Substitutions in an antibody Fv against a Pseudomonas LysR-type protein

The target is an HTH lysR-type domain-containing protein from an unclassified Pseudomonas, possibly just one domain of it.

Target sequence: MKTESIKAVSEEEIRLDTNIFSEIDLNLMVTFLVIYEELNVSRTADKLGVTQPAVSNALVRLRAHFNDVLFERTRGGVKPTPRAEVLCNELKPAMNSIQLVLNRDRFIAHQRSEEAT

Starting Fv, with heavy (HC) and light (LC) chains each numbered sequentially: VH: EVQLQESGPSLVKPSQTLSLTCSVTGDSIEDDLWSWIRKFPGNKLEYMGYIDFFGDTLYHPSLKSRISITRDTSKNQYYLQLNSVTTEDTATYYCASQMNGVWGAGTTVTVSS VL: DIVLTQSPATLSVTPGDSVSLSCRASQSVSDWFHWYQQKSHESPRLLIKYASQSVSGIPSRFSGSGSGTDFTLSINSVETEDFGMYFCQQVGGSSWTFGGGTKLEIK

Co-folded model of the target and the binder:
């Protein structure tokens, strides 16, 4: 029975630079993406189940980390900067991949619980 | 280098409106959360509220009925109005940048008849 | 409001001593927490942001630790310029609050 193929595809070790991850809370990436989608602090707060000051604080940290204003007030509302557009395009696939992994683990845990009977 | 300077009256009568100006240099007021904070006699600090990157405000609940924070982007200034003051509003008032952690020098306001 | 309780209220030390200042929050604020220094006749100065992150221009003898409800500011080898008031601030709640302060004074 052939059992080797999936592991062989992923043999290269992924080396994490822990210093980069210690500089910023990864949950701020989720906040960034929700701000990008909503273009509104109040709706972002509602969607994340946090307060408006928490969203505003997150944006302060994001602006400092990426060295960009990320979102600007315009006559038509709030608009992302070109830097924010690039960041969204790069972060969205990465966060989707993380989300898929987390969902798979919940499915596996649920499956184990049902098998016990 | 971001710098902030408060200006306004040092004496205000009870029941009047306290109005202060914060002048900002070295940064655009559209690029930070801009705070008003006061220090009472006895060294107690109270966070009053902010105006954010987009001109939206958030106020401490105890002040919400009497406080207004506004800005003028063309002058790079933001403002505090505190209505119906009493002697309990006597304090040193600071403006501050949230992102840079920089405070103005402070202005002492006495509320007295 | 989230209450921040700073202790001790006064800390008397000799230059060269190492000290720790405590701040405890009535509810978790994660790392949404800052430390400030205020010397006589000066405005407050940000020392430590987000519980443990350094601030440009602040001497490395200042460090912060903690998360959630218990936070510590450490000063390694106190210098004469370090005497003054120290305040903690939380920015994790729906309204932001400061601690009552710790006075660092010469013994």
């Amino acid at each position: 029975m052939k059992t080797e193929s999936i592991k062989a595809v992923s043999e290269e070790e992924i080396r994490l630079d822990t210093n980069i991850f210690s500089e910023i809370d990864l949950n701020l990436m989720v906040t960034f993406l929700v701000i990008y989608e909503e273009l509104n602090v109040s709706r972002t707060a509602d969607k994340l189940g946090v307060t408006q000051p928490a969203v505003s604080n997150a944006l302060v940290r994001l602006r400092a980390h990426f060295n960009d204003v990320l979102f600007e007030r315009t006559r038509g509302g709030v608009k992302p900067t070109p830097r924010a557009e690039v960041l969204c395009n790069e972060l969205k696939p990465a966060m989707n991949s993380i989300q898929l992994v987390l969902n798979r683990d919940r499915f596996i845990a649920h499956q184990r619980s049902e098998e016990a009977t | 280098e971001v710098q902030l300077q408060e200006s306004g009256p040092s004496l205000v009568k009870p029941s009047q409106t306290l109005s202060l100006t914060c002048s900002v240099t070295g940064d655009s007021i559209e690029d930070d959360l801009w705070s008003w904070i006061r220090k009472f006699p006895g060294n107690k600090l109270e966070y009053m509220g902010y105006i954010d990157f987009f001109g939206d405000t958030l106020y401490h609940p105890s002040l919400k009925s009497r406080i207004s924070i506004t800005r003028d982007t063309s002058k790079n200034q933001y403002y505090l109005q505190l209505n119906s003051v009493t002697t309990e509003d006597t304090a040193t008032y600071y403006c501050a940048s949230q992102m840079n952690g920089v405070w103005g020098a402070g202005t002492t306001v006495t509320v007295s008849s | 409001d989230i209450v921040l309780t700073q202790s001790p209220a006064t800390l008397s030390v000799t230059p060269g001593d190492s000290v720790s200042l405590s701040c405890r929050a009535s509810q978790s604020v994660s790392d949404w927490f800052h430390w400030y220094q205020q010397k006589s006749h000066e405005s407050p100065r940000l020392l430590i942001k987000y519980a443990s992150q350094s601030v440009s221009g602040i001497p490395s003898r200042f460090s912060g630790s903690g998360s959630g409800t218990d936070f510590t500011l450490s000063i390694n080898s106190v210098e004469t310029e370090d005497f003054g008031m120290y305040f903690c601030q939380q920015v994790g709640g729906s309204s932001w609050t400061f601690g009552g302060g710790t006075k660092l004074e010469i013994k």

Every structure and effect reported here comes from computational prediction, not from measurement.

What happens with HC Met99Trp and LC Trp32Gln together? HC Met99, in CDR-H3, rests against target Val60 and Arg63, while LC Trp32, in CDR-L1, covers target Leu28, Asn57, Ala58 and Arg61.

Prediction: Binding is weaker than for the starting design, and the complex cannot be modelled reliably. Crowding near Val60 or loss of the broad LC ring could be responsible, so the start remains the running best.

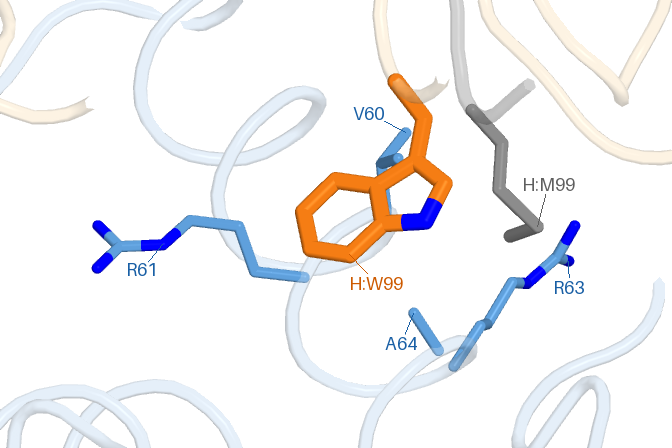
HC Met99Trp beside target Val60, Arg61 and Arg63, with the old side chain gray, the new one orange and target residues blue, as in all close-ups. These views use one predicted model apiece and draw its polar contacts as dashes; the description keeps to bonds found in a majority of the models.

How does LC Tyr50Trp fare? This CDR-L2 tyrosine lies against target Arg61.

Prediction: The substitution is tolerated in silico, with essentially no change. Tryptophan keeps Arg61 and also reaches target Asn57. Either ring can plausibly lie along an arginine, and the extra contact brings no evident benefit. The running best keeps tyrosine.

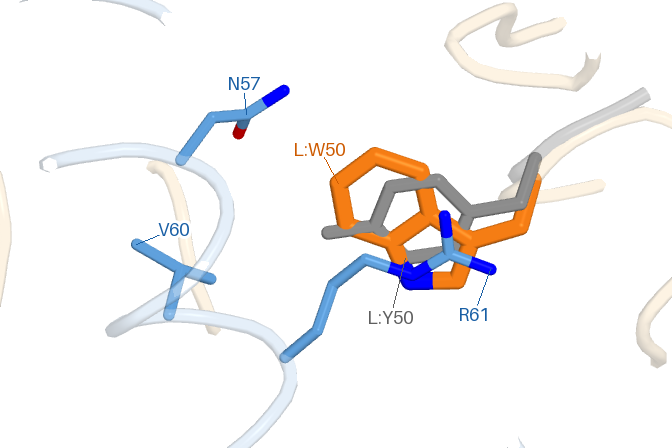
LC Tyr50Trp with target Asn57, Val60 and Arg61.

What comes of pairing HC Glu30Leu with HC Phe54Gln? Glu30, in CDR-H1, only grazes target Arg63. Phe54, in CDR-H2, nestles among target Val41, Leu59, Phe71, Glu72, Arg73 and Val78, with a backbone hydrogen bond to Arg73.

Prediction: The variant underperforms in silico, yields no dependable structure and is dropped. Polar glutamine seems a poor match for that largely hydrophobic pocket, although removing the acid near Arg63 may also matter.

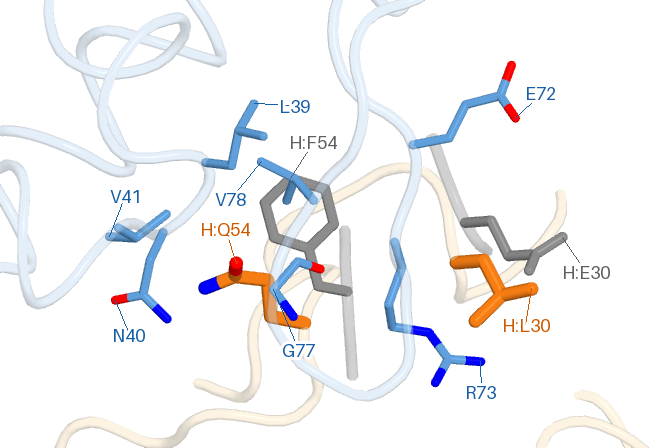
HC Phe54Gln and HC Glu30Leu, shown with target Val41, Glu72, Arg73 and Val78.

What does HC Leu58Phe do? Leu58, in CDR-H2, touches Pro53 in a target helix.

Prediction: Binding is stronger, and this variant becomes the running best. Phenylalanine still meets Pro53, and neighbouring HC Thr57 gains a backbone hydrogen bond to target Gln52. Aromatic faces often sit well against proline, and this one may settle the loop in a position that allows the bond.

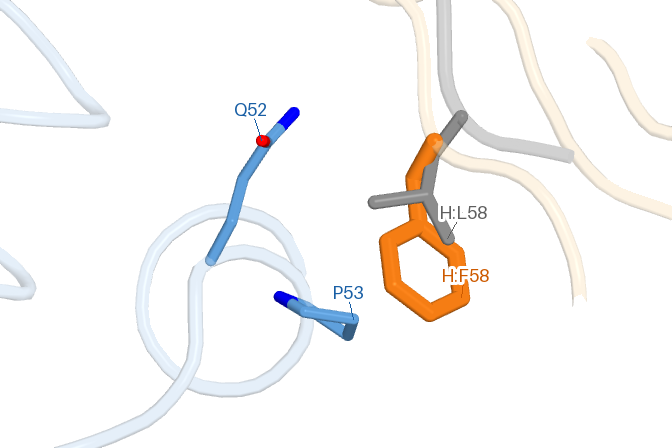
HC Leu58Phe next to target Gln52 and Pro53.

How do LC Trp32Tyr and LC Tyr50Gly perform as a pair? In the running best, LC Trp32 contacts target Leu28, Asn57 and Arg61, and LC Tyr50 also leans on Arg61.

Prediction: The pair is severely damaging in silico, leaving the binding arrangement uncertain, and is discarded. Shrinking one ring and removing the other may strip too much cover from Arg61. Glycine could also loosen CDR-L2.

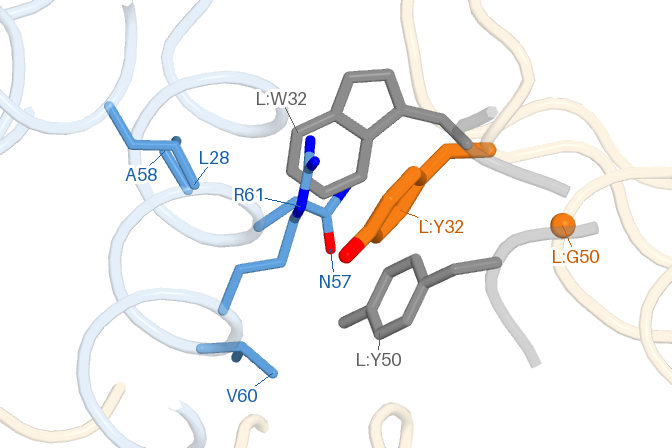
LC Trp32Tyr and LC Tyr50Gly around target Leu28, Asn57 and Arg61.

What is the effect of HC Phe54Val? The phenylalanine occupies the pocket between the target's Val41, Leu59 and strand residues Phe71 to Arg73 and Val78.

Prediction: Binding weakens, no trustworthy complex emerges, and Phe54 stays. Valine is hydrophobic but short, so the result suggests that this pocket needs reach and shape as well as a nonpolar side chain.

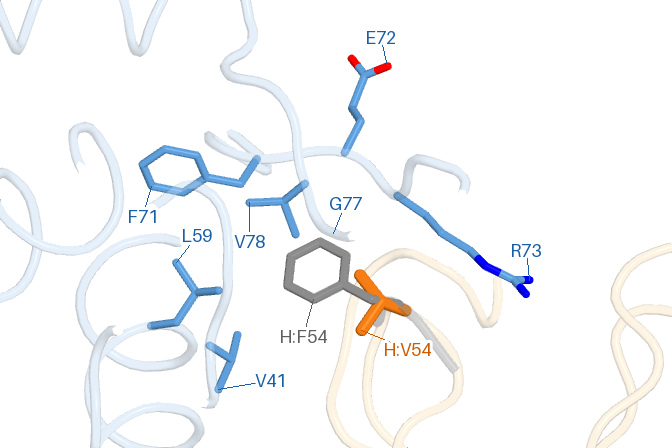
HC Phe54Val with target Val41, Leu59, Phe71, Arg73 and Val78.

Where do HC Tyr50Leu and HC Phe53Tyr lead? Both sit in CDR-H2. Tyr50 touches target Pro53 and Ser56 and hydrogen bonds to the serine, while Phe53 lies over target Leu59, Val60 and Arg63.

Prediction: This variant underperforms the running best in silico and cannot be placed on the target with confidence. Leucine has no way to make the Ser56 bond, and Tyr53 would bring a hydroxyl to a mostly nonpolar patch. Either could hurt, and neither is kept.

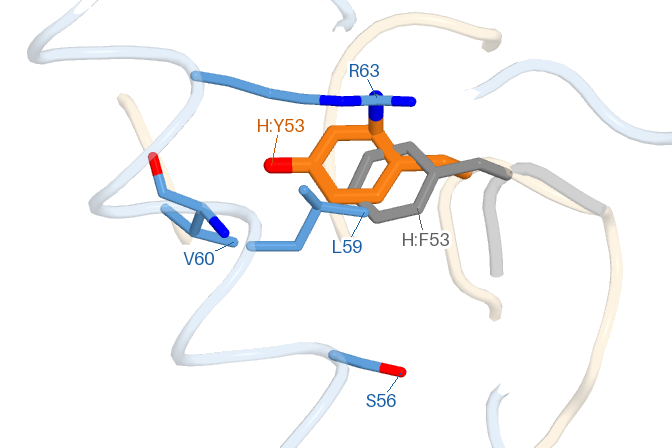
HC Phe53Tyr with target Ser56, Leu59, Val60 and Arg63.

What about HC Tyr50Lys alone? It replaces the same ring that meets target Pro53 and bonds to Ser56.

Prediction: The substitution is damaging in silico, with no reliable model of the complex, so tyrosine stays. Lysine can donate hydrogen bonds, but it is flexible and charged, and probably cannot reproduce a flat ring holding a hydroxyl in place.

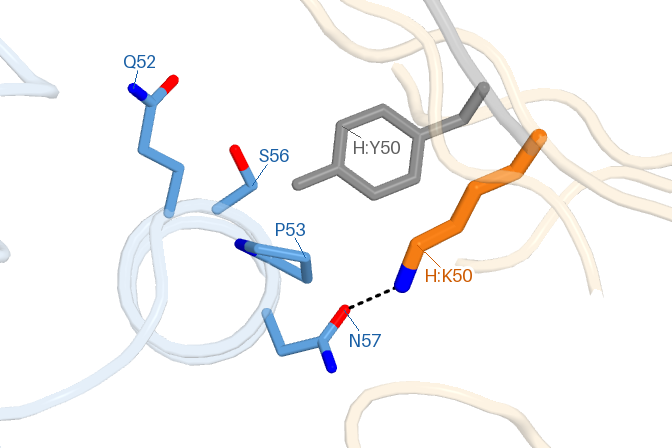
HC Tyr50Lys near target Gln52, Pro53, Ser56 and Asn57.

How does HC Met99Ile compare? The methionine stretches across target Val60 and Arg63.

Prediction: Binding is much stronger, making this the new running best. Isoleucine keeps Val60 and gives up Arg63, so added contacts do not explain the gain. A compact, branched side chain may fit Val60 more snugly, with less flexibility to lose on binding.

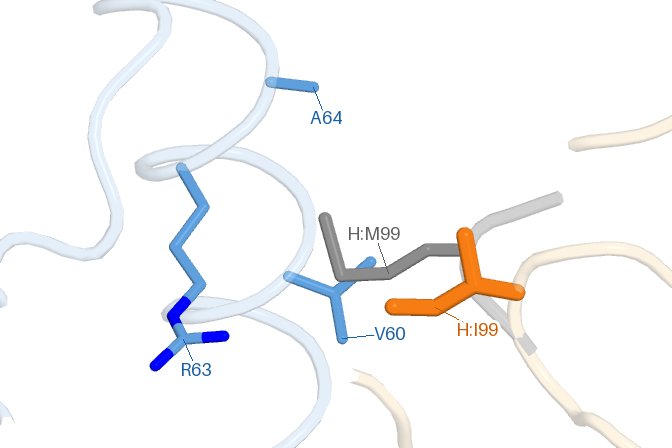
HC Met99Ile beside target Val60, Arg63 and Ala64.

What follows from HC Asp52Tyr plus HC Phe58Tyr? Asp52, in CDR-H2, makes only glancing contact with target Val41 and Ser56, and Phe58 sits against target Pro53.

Prediction: The variant underperforms badly in silico and is set aside. Tyr58 keeps Pro53, while Tyr52 meets target Ser56, Leu59 and Val60 and hydrogen bonds to Arg63. However, HC Leu33 loses Ser56, HC Phe53 loses Val60 and HC Phe54 loses Glu72. HC Arg71 also comes near the like charge of target Arg73. The bulky Tyr52 may be displacing its neighbours, though its effect is not separated from that of Tyr58.

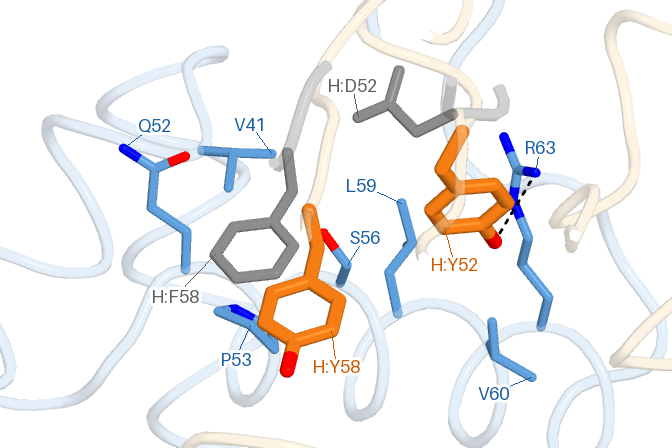
HC Asp52Tyr and HC Phe58Tyr with target Pro53, Ser56, Leu59, Val60 and Arg63.

What does HC Ile99Pro change? The isoleucine's partner is target Val60.

Prediction: Binding is weaker, and isoleucine is retained. Proline still touches Val60, and HC Asp31 gains a backbone hydrogen bond to target Arg63, so the contacts alone do not account for the drop. Proline may constrain CDR-H3 awkwardly or fill the space less well.

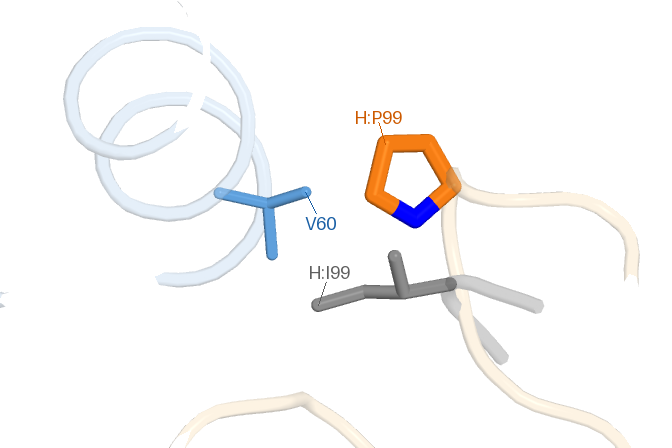
HC Ile99Pro against target Val60.

How do HC Tyr50Trp and HC Asp56Val fare together? Tyr50 contacts target Pro53 and bonds to Ser56, while Asp56, in CDR-H2, now only skims target Arg73.

Prediction: The combination is damaging in silico and is not adopted. Trp50 touches Pro53 and Ser56 without the hydrogen bond, which HC Asp52 now supplies, and Val56 brushes target Gln52 and Ser56. HC Leu33 loses Ser56, HC Thr57 loses its Gln52 bond, and HC Arg71 approaches target Arg73. The larger ring may disturb the loop, and removing the acid may leave those arginines less well offset.

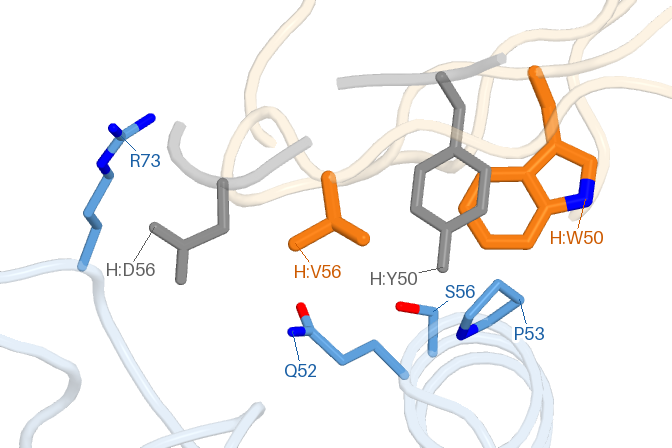
HC Tyr50Trp and HC Asp56Val with target Gln52, Pro53, Ser56 and Arg73.

What results from HC Phe54Met? The ring spans the target pocket from Val41 and Leu59 to Phe71, Glu72, Arg73 and Val78.

Prediction: Binding is far weaker, so Phe54 stays. Methionine preserves the backbone bond to Arg73 but otherwise meets only Val78, and HC Tyr50 slips off target Pro53. Taken with valine, this suggests that a broad ring fills the pocket in a way these aliphatic side chains cannot.

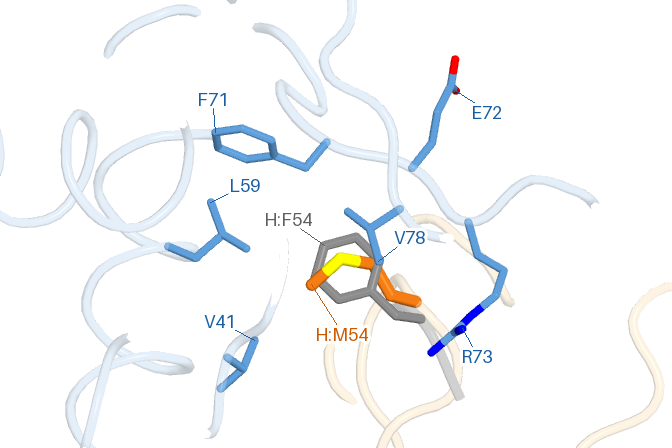
HC Phe54Met with target Val41, Leu59, Phe71, Arg73 and Val78.

What happens when HC Phe58Val accompanies LC Tyr50Trp? HC Phe58 rests on target Pro53, and LC Tyr50 on target Arg61.

Prediction: The pair outperforms in silico and becomes the running best. Val58 touches target Gln52 and Pro53, LC Trp50 spans Asn57 and Arg61, and LC Trp32 regains Ala58. Meanwhile HC Tyr50 loses Pro53, and the backbone bonds from HC Phe54 to Arg73 and HC Thr57 to Gln52 disappear. These trades do not clearly explain the gain. LC Tyr50Trp was neutral alone, but in a different background, so neither substitution can take sole credit.

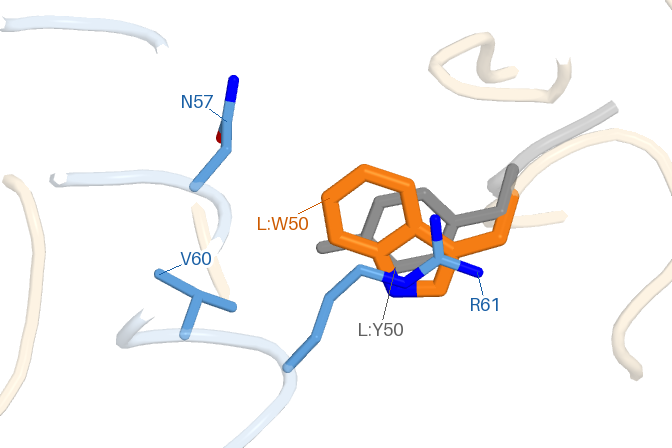
LC Tyr50Trp alongside target Asn57, Val60 and Arg61.

How does HC Val58Phe with LC Trp32Glu turn out? Val58 contacts target Gln52 and Pro53, and LC Trp32 now lies against target Asn57 and Ala58.

Prediction: The pair is advantageous in silico, and both substitutions enter the running best. Phe58 sits on Pro53, and the backbone bonds from HC Phe54 to Arg73 and HC Thr57 to Gln52 return. LC Glu32 hydrogen bonds to Asn57, while LC Val91 loses its packing there but keeps its backbone bond. An acid may suit this polar spot near target Arg61, although the restored HC bonds could matter as much.

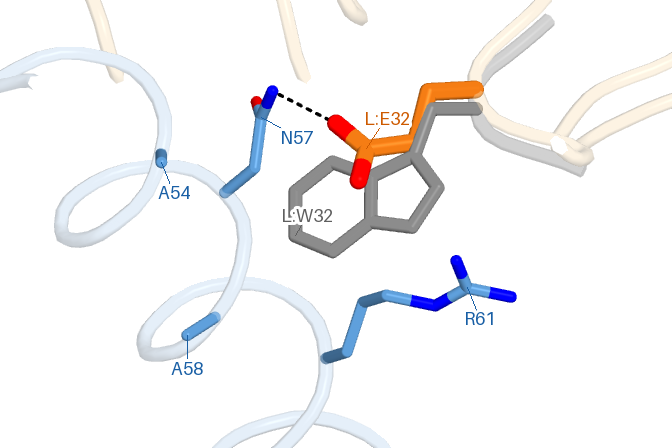
LC Trp32Glu with target Ala54, Asn57, Ala58 and Arg61.

What is the outcome of HC Leu33Val with HC Ile99Tyr? Leu33, in CDR-H1, covers target Ser56 and Val60, and Ile99 also meets Val60.

Prediction: The variant falls far below the running best in silico and is rejected. Val33 hardly reaches Ser56 and no longer meets Val60. Tyr99 touches Val60 and hydrogen bonds to target Asn57, including its backbone, but HC Tyr50 loses Ser56 altogether and HC Phe54 no longer rests against Arg73. A shortened residue and an enlarged one may together unseat the HC.

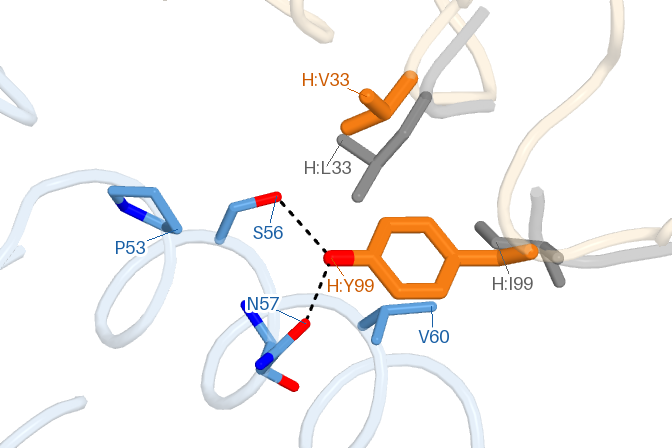
HC Ile99Tyr and HC Leu33Val with target Pro53, Ser56, Asn57 and Val60.

The overall best design carries HC Leu58Phe, HC Met99Ile, LC Trp32Glu and LC Tyr50Trp. Its predicted binding is much stronger than that of the start, and its interface is modelled with confidence.

Final sequences: VH: EVQLQESGPSLVKPSQTLSLTCSVTGDSIEDDLWSWIRKFPGNKLEYMGYIDFFGDTFYHPSLKSRISITRDTSKNQYYLQLNSVTTEDTATYYCASQINGVWGAGTTVTVSS VL: DIVLTQSPATLSVTPGDSVSLSCRASQSVSDEFHWYQQKSHESPRLLIKWASQSVSGIPSRFSGSGSGTDFTLSINSVETEDFGMYFCQQVGGSSWTFGGGTKLEIK

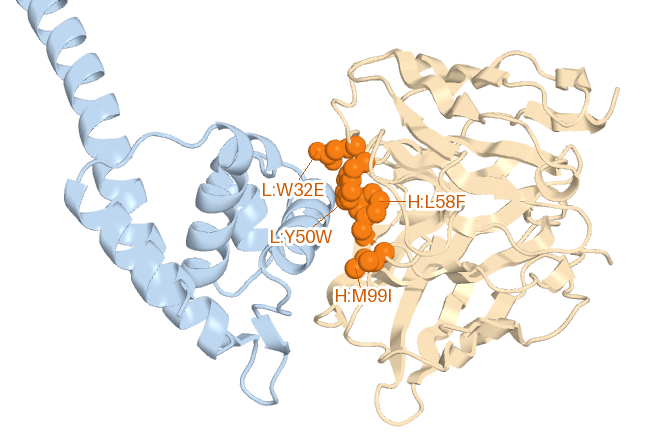
The whole final complex, with the target pale blue, the binder pale orange and side chains that differ from the start as orange spheres.

The predictions favor a binder that covers the target helix from Gln52 to Arg63 and fills the pocket beside it. The clearest preferences are phenylalanine at HC 54 for the pocket around target Val41, Leu59, Phe71 and Val78, and compact, branched isoleucine at HC 99 against Val60. HC Leu33 and Phe53 complete that hydrophobic cover, while HC Tyr50 supplies a ring and a hydroxyl for Ser56. At HC 58, phenylalanine is preferred to leucine against Pro53, though valine also appears in a successful pair.

On the LC side, the predictions favor polar partners for target Asn57, from Glu32 and the Val91 backbone, with Trp96 against Pro53 and Asn57. Target Arg61 is met by a salt bridge from LC Asp31 and a ring at LC 50, either tyrosine or tryptophan.

They argue against smaller or nonaromatic residues at HC 54, lysine at HC 50 and proline at HC 99. With less certainty, since these come from paired substitutions, they also disfavor large rings at HC 52 or 99 and shrinking both LC rings near Arg61 at once. New contacts offer little in these models when established ones are lost around Ser56, Val60 and the pocket.